The target is the DUF4070 domain-containing protein from a Thermoplasmata archaeon.

Target sequence: MDGANKKHNRVEEYESTIKKIKKHGMIINASFIFGFDEDTPDIFDATIKTIEKWDIDMAEFHILTPFPGTRLYDRLKKEGRILTEEWDKYTTATVVFQPKNMSPQELFEGTRKVAKSFYTIPKIIKRTIKAFKVTKDLSIALFVLLRNLRYRERYKRQFNF

Starting minibinder: SDFFDFAFEDFDPDDDEVVVPFLDKDGDVVEKLGLGEEDVDDIVEKAKEFLEDNPDGNVLVVASLKDDDGNEIVVFLQVYAFAKKD

Predicted starting complex, target first:
Amino acid sequence: MDGANKKHNRVEEYESTIKKIKKHGMIINASFIFGFDEDTPDIFDATIKTIEKWDIDMAEFHILTPFPGTRLYDRLKKEGRILTEEWDKYTTATVVFQPKNMSPQELFEGTRKVAKSFYTIPKIIKRTIKAFKVTKDLSIALFVLLRNLRYRERYKRQFNF
Amino acid sequence: SDFFDFAFEDFDPDDDEVVVPFLDKDGDVVEKLGLGEEDVDDIVEKAKEFLEDNPDGNVLVVASLKDDDGNEIVVFLQVYAFAKKD
């Protein structure tokens, strides 16, 4: 019954999916979330390897944040896993809960590693050139370049690298 | 901001298959597609048509993907199309 082939939930299937999207002249921002209960410290290198295969133009790296009023917050509070009620820290940039299969430090440092790996200057240049080759549009390539530089500056401040 | 509302208030990777919400210029979800029985190529064509009609919108492809080592990567792909230049 539920033994159907689920190729659409495999990392390698999305490499070809992303290529199809890009062939239509579209720009992709990939937002990753780390810190779910099933995440181990292995998730960060796995994500770096996945990103190296995907032809995305921009990326965001978020730490799971259980916003008050959500079922996630209520569950984590009931499990005693909320570390702070300083609401100005509920920004996806800091760890505000106790992860299940890694430490708060591992979650933060792993997210830092992925962001640092993605936003090197050589990689930004490569993505910008690729965006121009795909879209044939200089203003779109400039948009990609400027957005990448802004995200690099944001993550350098957020993670102090 | 609309991404964070959807991602952290409405999405549960344990309960959901791949979901493709279409977002208007104000960030409101105006349509949702499931990637279960729908072909990826059909989703891409529908996204292209939507973005032509809604140039300031975007299409969000929500995925919980497994790699060969069993890691489950949660990712939200925001797809943008740019309007034809004059």
């Amino acid at each position: 019954m539920d033994g159907a082939n689920k190729k659409h939930n495999r990392v390698e299937e999305y490499e070809s999916t992303i290529k199809k999207i890009k062939k239509h002249g579209m720009i992709i921002n990939a937002s990753f979330i780390f810190g779910f209960d099933e995440d181990t410290p292995d998730i960060f290198d796995a994500t770096i390897k996945t990103i190296e295969k995907w032809d995305i133009d921009m990326a965001e790296f978020h730490i799971l944040t259980p916003f008050p009023g959500t079922r996630l917050y209520d569950r984590l509070k009931k499990e005693g896993r909320i570390l702070t009620e300083e609401w100005d820290k509920y920004t996806t940039a800091t760890v505000v809960f106790q992860p299940k299969n890694m430490s708060p430090q591992e979650l933060f440092e792993g997210t830092r590693k992925v962001a640092k790996s993605f936003y090197t200057i050589p990689k930004i240049i490569k993505r910008t050139i690729k965006a121009f080759k795909v879209t044939k549009d200089l203003s779109i390539a400039l948009f990609v370049l400027l957005r990448n530089l802004r995200y690099r500056e944001r993550y350098k401040r957020q993670f102090n690298f | 901001s609309d991404f964070f509302d959807f991602a952290f208030e409405d999405f549960d990777p344990d309960d959901d298959e791949v979901v493709v919400p279409f977002l208007d210029k104000d960030g409101d979800v105006v349509e949702k597609l499931g990637l279960g029985e729908e072909d990826v190529d059909d989703i891409v064509e529908k996204a292209k048509e939507f973005l032509e009609d809604n140039p300031d919108g975007n299409v969000l492809v929500v995925a919980s993907l497994k790699d060969d080592d069993g890691n489950e990567i949660v990712v939200f792909l925001q797809v943008y199309a740019f309007a034809k230049k004059d």

All structures here are computed rather than measured, as is every verdict on whether a swap strengthens binding, weakens it or leaves it alone.

## Trial 1: A smaller side chain on strand 4

What does F76V do on the binder's fourth strand? It makes a far better predicted binder, now the best design so far. Val76 keeps the backbone hydrogen bond to target Ser31 but gives up the ring's contact with target Ile33. Lost contacts alone don't explain the gain; perhaps valine, branched close to the backbone, better suits this paired strand.

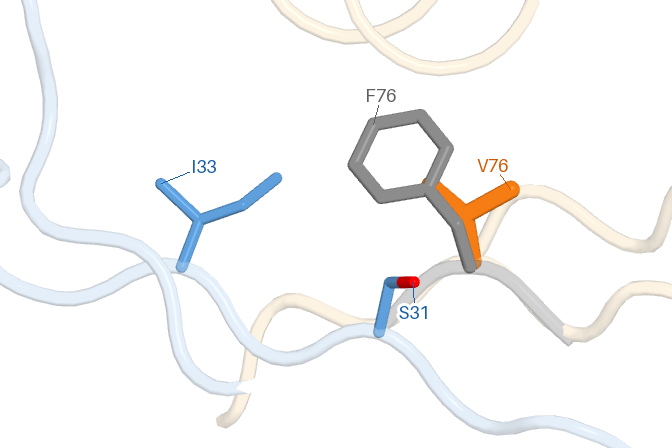
F76V, with the old side chain in gray, the new one in orange, and target Ser31 and Ile33 in blue. In every panel, a dashed line is a polar contact in that particular model; only those that persist from model to model count as bonds in the text.

## Trial 2: Shifting the branch points

How do two conservative strand swaps, L65I and V74L, fare? The pair ranks far lower. Ile65 trades target Asn9 for Arg10, while neighboring binder Lys66 loses its backbone hydrogen bond to target Val11. Leu74 loses the backbone bond to target Ile33. Both strands seem less securely attached, and either could be responsible.

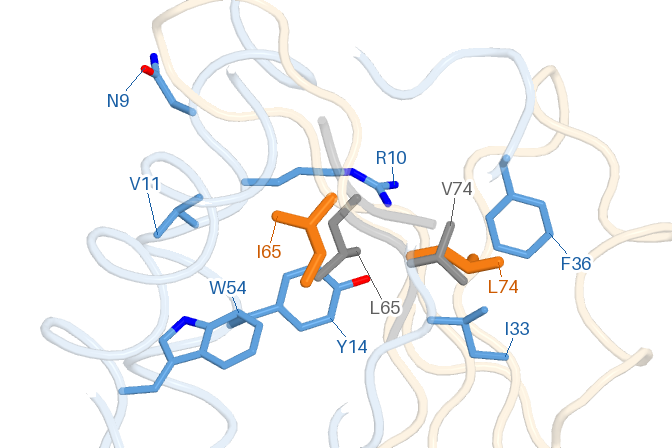
L65I and V74L among target Asn9, Arg10, Val11, Tyr14, Ile33, Phe36 and Trp54.

## Trial 3: Changing charges

What about D16N and V18L in a loop, with D67K on strand 3? This is a far poorer predicted binder. Beforehand, binder Asp16 grazes the target's N-terminal stretch, Val18 rests against target His8 and Tyr14, and Asp67 meets target Val11. The variant cannot be placed reliably on the target, so there are no new contacts to explain the drop.

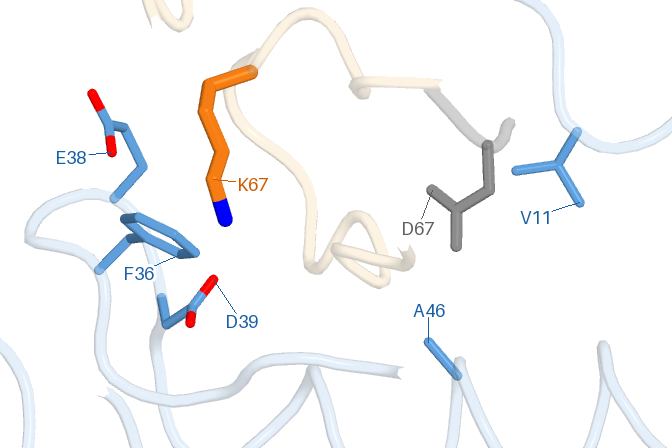
D67K, with the variant overlaid on the earlier pose, near target Val11, Phe36, Glu38 and Asp39.

## Trial 4: A proline and a leucine

What happens when V74L comes with the loop swap F4P? The design ranks lower. Proline gives up Phe4's contacts with target His62 and Thr92. Leu74 still touches target Ile33 and Phe36, but again lacks the backbone hydrogen bond, hinting that leucine here disturbs strand pairing. New salt bridges from binder Asp2 to target Arg147 and Arg150 apparently don't compensate.

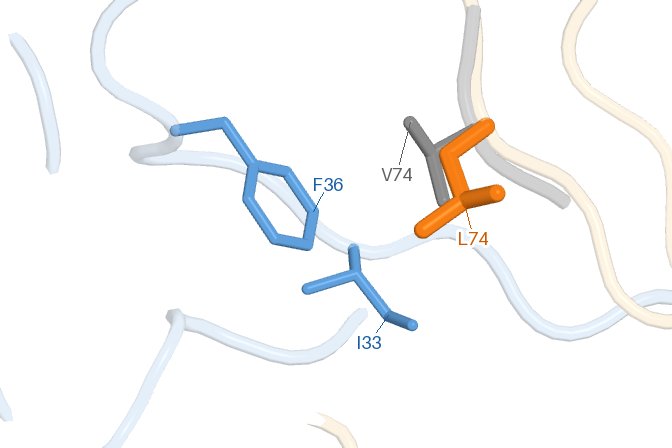
V74L beside target Ile33 and Phe36.

## Trial 5: Strand 4 and the tail

Do L77M on strand 4 and F82P in the following loop make a difference? The ranking is about the same, and neither is kept. Flexible Met77 adds target Tyr14 and Ile18 to leucine's contacts with target Ile28 and Ala30, while Pro82 loses target Phe143. A gain and a loss may cancel, or both may matter little.

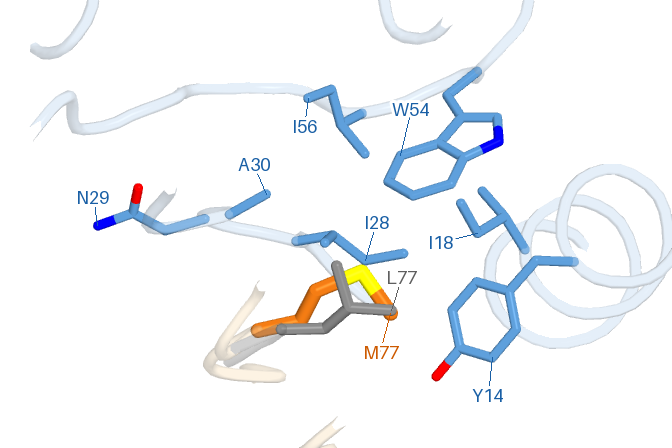
L77M amid target Tyr14, Ile18, Ile28 and Ala30.

## Trial 6: Two polar groups and a ring

How does the binder's sheet take V61T, L65N and L77F? The result ranks far lower. Position 61 has little contact to lose, and Phe77 exchanges target Ile28 for Ile18 and Trp54. Asn65 lets go of target Val11, and binder Lys66 loses its backbone bonds to target Asn9 and Val11. A polar amide plausibly suits Leu65's greasy surroundings poorly, though the swap isn't isolated.

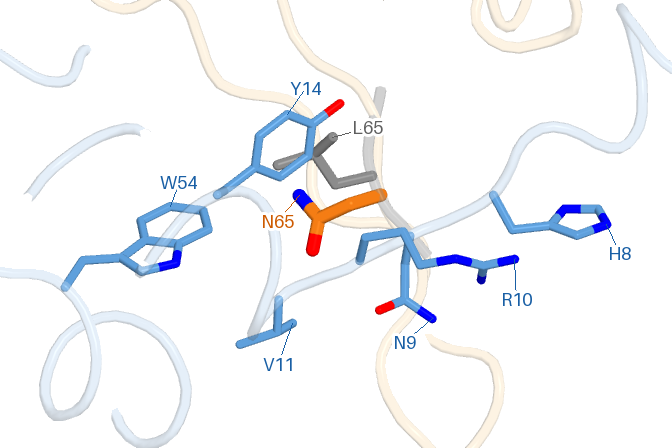
L65N with target Asn9, Val11, Tyr14 and Trp54.

## Trial 7: Exchanging hydrophobic residues

What comes of F8V and F11L in the N-terminal loop, plus L65M? They give a far poorer predicted binder. Val8 only brushes target Ile33, where Phe8 lay against target Ile33, Leu64 and Thr92, and Leu11 loses target Phe36. Met65 stays beside target Tyr14 and Trp54, but the backbone bond from binder Lys66 to target Val11 disappears again. Staying hydrophobic may not be enough.

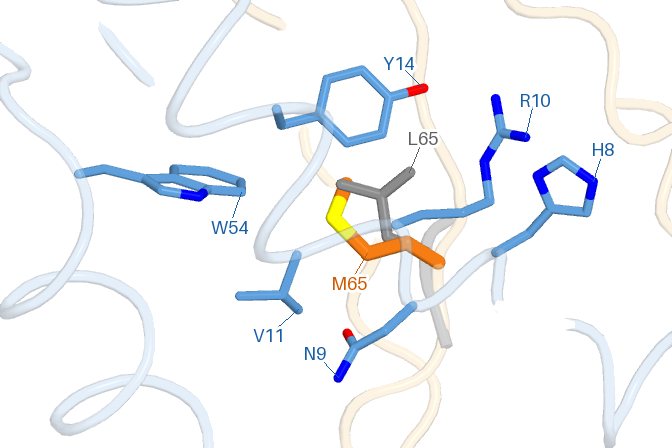
L65M alongside target Asn9, Arg10, Val11, Tyr14 and Trp54.

## Trial 8: A loop charge and a helix trim

Where do F8E and V44A leave the design? It ranks higher and becomes the best design so far. Glu8 abandons the ring's contacts. On helix 1, Ala44 loses target Met26 but keeps Ile21 and His24, and binder Asp41, Glu45 and Lys48 all gain interactions with that histidine. The smaller side chain may let the helix settle in, although the credit cannot be divided between the swaps.

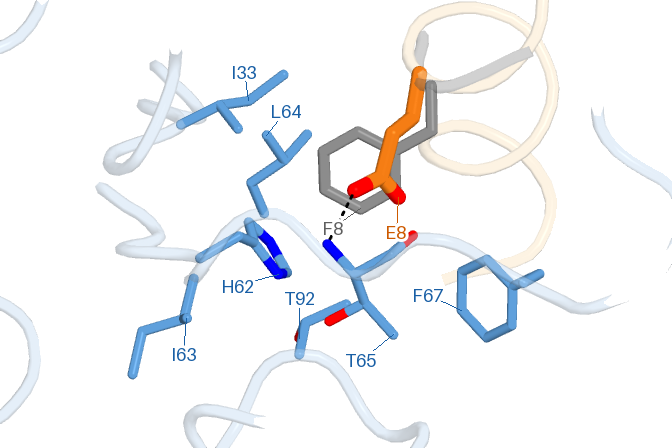
F8E near target Ile33, Leu64, Phe67 and Thr92.

## Trial 9: Three scattered sites

What is the effect of F3P and D68K in loops, with V79L on strand 4? The trio is a better predicted binder, and all three carry forward. Position 3 just skims target Ser31 either way. Lys68 loses a salt bridge to target Arg10 but also ends a likely repulsion from target Glu12. The longer Leu79 keeps target Ile21 and Met26 and reaches Ile28 too. Fuller packing and charge relief are both plausible contributors.

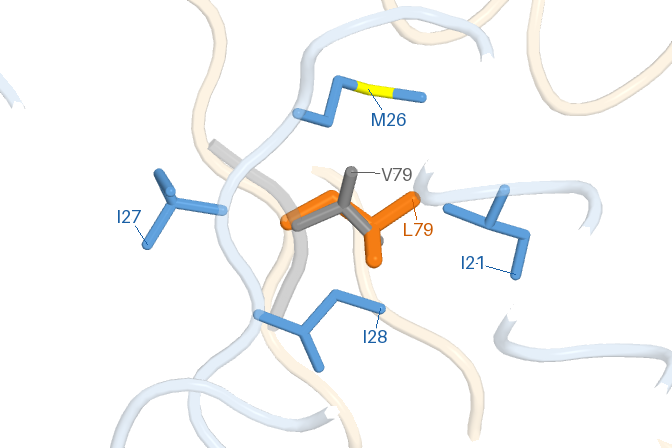
V79L against target Ile21, Met26, Ile27 and Ile28.

## Trial 10: Redistributing bulk

How does A47I on the helix combine with V76A and L77F? The combination ranks below the best design so far. Ile47 still meets target Met26, though binder Leu79 no longer does, and Ala76 retains its backbone bond. Phe77 gains target Tyr14, Ile18 and Trp54 while losing Ile28. Crowding, or alanine's weaker preference for strands, could outweigh the added contacts.

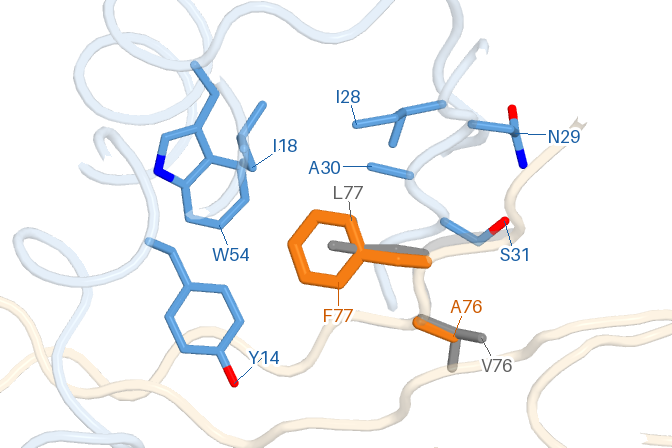
L77F and V76A with target Tyr14, Ile18, Ile28, Ala30, Ser31 and Trp54.

## Trial 11: One more carbon each

Do G36A in a loop and V74I on strand 4 move the ranking? It holds about level, so neither is adopted. Ala36 makes fuller contact with target His8. Ile74 preserves both the contact with target Phe36 and the backbone bond to target Ile33, which leucine lost twice. Isoleucine shares valine's branching at the beta carbon, and that may be what this position prefers.

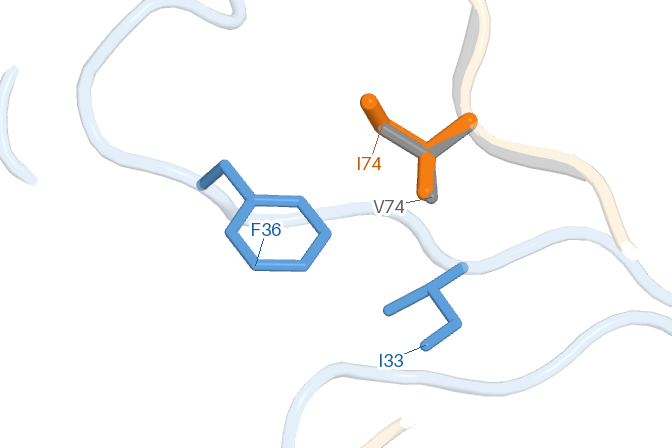
V74I next to target Ile33 and Phe36.

## Trial 12: One larger, one smaller

What follows from L65F and I73S, on strands 3 and 4? The predicted binder is far poorer. Phe65 loses target Asn9, Tyr14 and Trp54, and small, polar Ser73 gives up target Phe32 and Thr50. The binder shifts, and its Lys66 loses both backbone bonds. Two hydrophobic anchors seem to be disrupted at once.

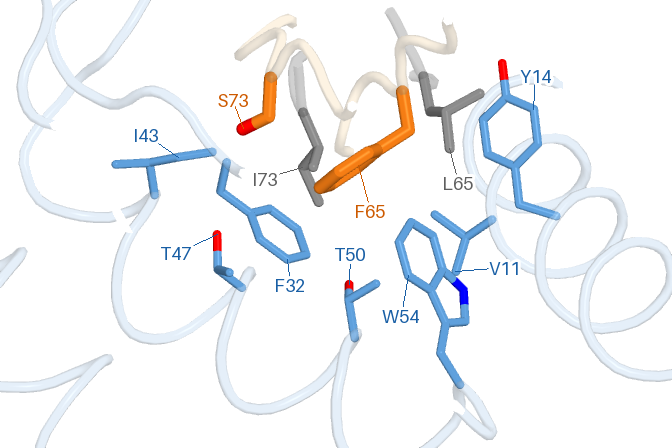
L65F and I73S among target Val11, Tyr14, Phe32, Thr50 and Trp54.

## Trial 13: Two aromatic rings

What if E8F restores the loop's phenylalanine while V75Y enlarges a strand 4 residue? This version ranks lower. Glu8, which in the best design so far bonds to the backbone of target Leu72, gives way to a ring with no lasting partner. Tyr75 trades target Ala30 for Tyr14, the binder moves, and its Lys66 loses both backbone bonds. Tyrosine may be too large for valine's slot.

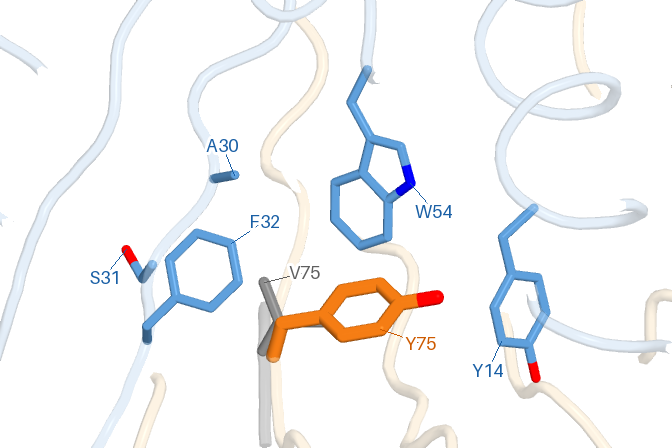
V75Y surrounded by target Tyr14, Ala30, Phe32 and Trp54.

## Trial 14: Histidine near the N-terminus

What does F4H do alone? Predicted binding is essentially unchanged, and Phe4 stays. In place of the contact with target His62, histidine lies against target Ile33, Leu64, Thr65, Phe67 and Thr92, and hydrogen-bonds to the backbone of that Thr65. More modelled contacts need not mean a higher rank.

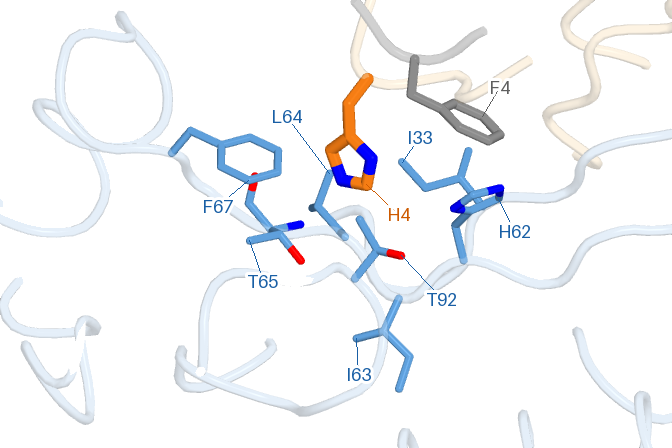
F4H with target Ile33, His62, Leu64, Thr65, Phe67 and Thr92.

## Trial 15: Histidine with alanine

And F4H together with G36A? The pair ranks about even with the best design so far and is set aside. Binder Phe4 touched target His62 and Gly36 skirted target His8, but neither replacement holds a consistent contact. His4's partners from the previous trial don't recur, which suggests a loosely placed loop.

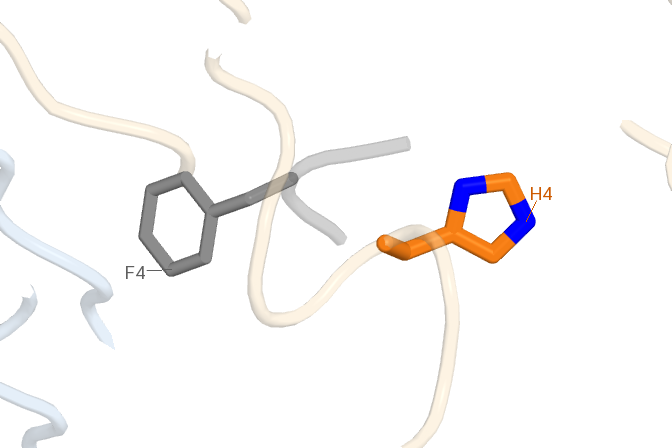
F4H, with the old binder overlaid on the new pose and no target residue near enough to draw.

## Trial 16: Three loop positions

Does the ranking respond to P13V, G36A and E38Y? It barely moves, and none carries forward. These binder positions have little or no contact with the target before the swaps and nothing persistent afterward, probably explaining why changes in size and charge pass unnoticed.

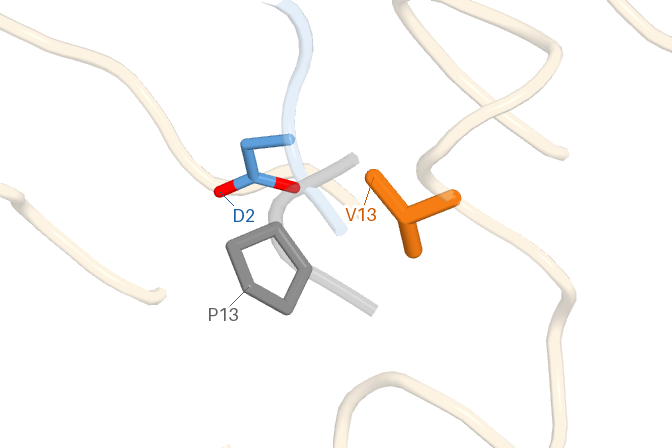
P13V near target Asp2, with the old binder overlaid on the new pose.

## Trial 17: A tyrosine and a shorter acid

How do the strand swaps L65Y and E72D perform? They make a poorer predicted binder. Position 72 remains at the fringe of target Asp39 and Ile43. Tyr65 keeps all of leucine's partners and adds a hydrogen bond to target Thr50, yet binder Lys66 again loses its backbone bond to target Val11. The ring may fit only at the backbone's expense.

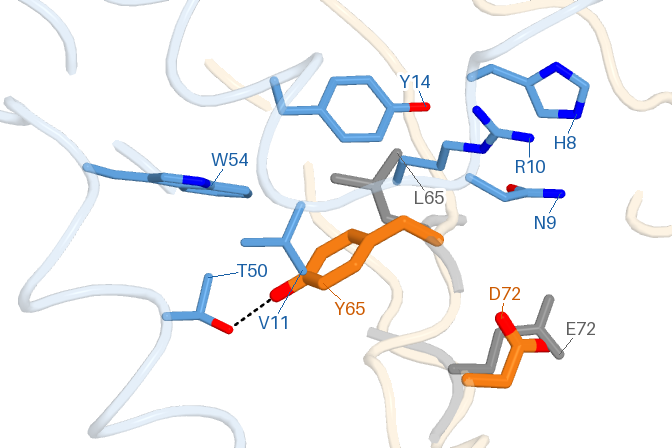
L65Y and E72D, with target Asn9, Val11, Tyr14, Thr50 and Trp54.

## Trial 18: Three smaller side chains

What do F4L, E72D and L79T do together? The design ranks far lower. Leu4 retains target His62, and Asp72 stays peripheral. The clearest change is at binder position 79, where leucine nestled among target Ile21, Met26 and Ile28, and the shorter, polar threonine scarcely reaches the patch. That is the likeliest cause, though it isn't tested alone.

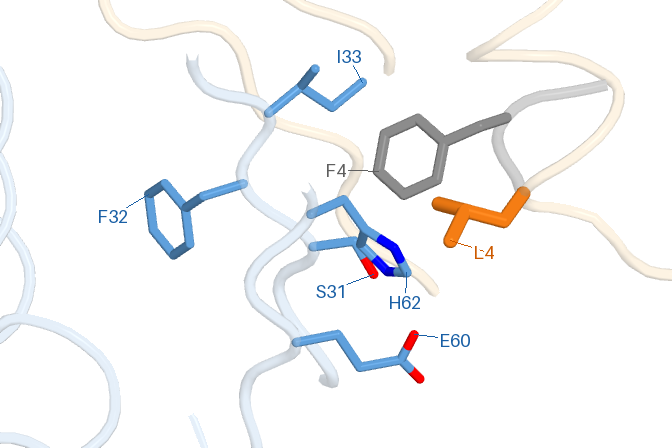
F4L near target Ser31, Ile33, Glu60 and His62.

## What this target wants

The best design overall comes from trial 9 and carries F3P, F8E, V44A, D68K, F76V and V79L. It is a far better predicted binder than the start, with a confidently modelled interface.

Final sequence: SDPFDFAEEDFDPDDDEVVVPFLDKDGDVVEKLGLGEEDVDDIAEKAKEFLEDNPDGNVLVVASLKDKDGNEIVVVLQLYAFAKKD

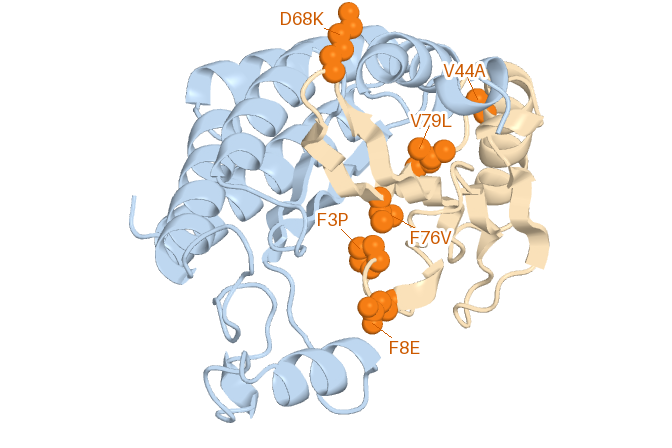
The final complex, with the target in pale blue, the binder in pale orange, and side chains that differ from the start as orange spheres.

The predictions favor a binder that pairs a strand with the target's own. Binder residues 74, 76, 78 and 80 form backbone hydrogen bonds with target Ile33, Ser31, Asn29 and Ile27. Beta-branched side chains suit one end of this strand: valine or isoleucine at 74, and valine at 76, the only swap shown to help on its own. Binder Ile73, Val75, Leu77 and Leu79 supply the hydrophobic packing, with Leu79 reaching target Ile21, Met26 and Ile28.

On strand 3, the favored residue is binder Leu65, against target Tyr14 and Trp54. Every design replacing it ranks lower and loses the backbone bond from binder Lys66 to target Val11, although each also carries other swaps. On the helix, a small Ala44 accompanies added interactions with target His24.

The predictions argue against leucine at binder position 74, aromatic rings at 65, 75, 76 or 77, and small polar residues at 65, 73 or 79, mostly on evidence from combined swaps. Loop positions 13, 36 and 38 look tolerant. Above all, they favor medium-sized hydrophobic side chains that fill the target's surface while leaving the backbone pairing intact.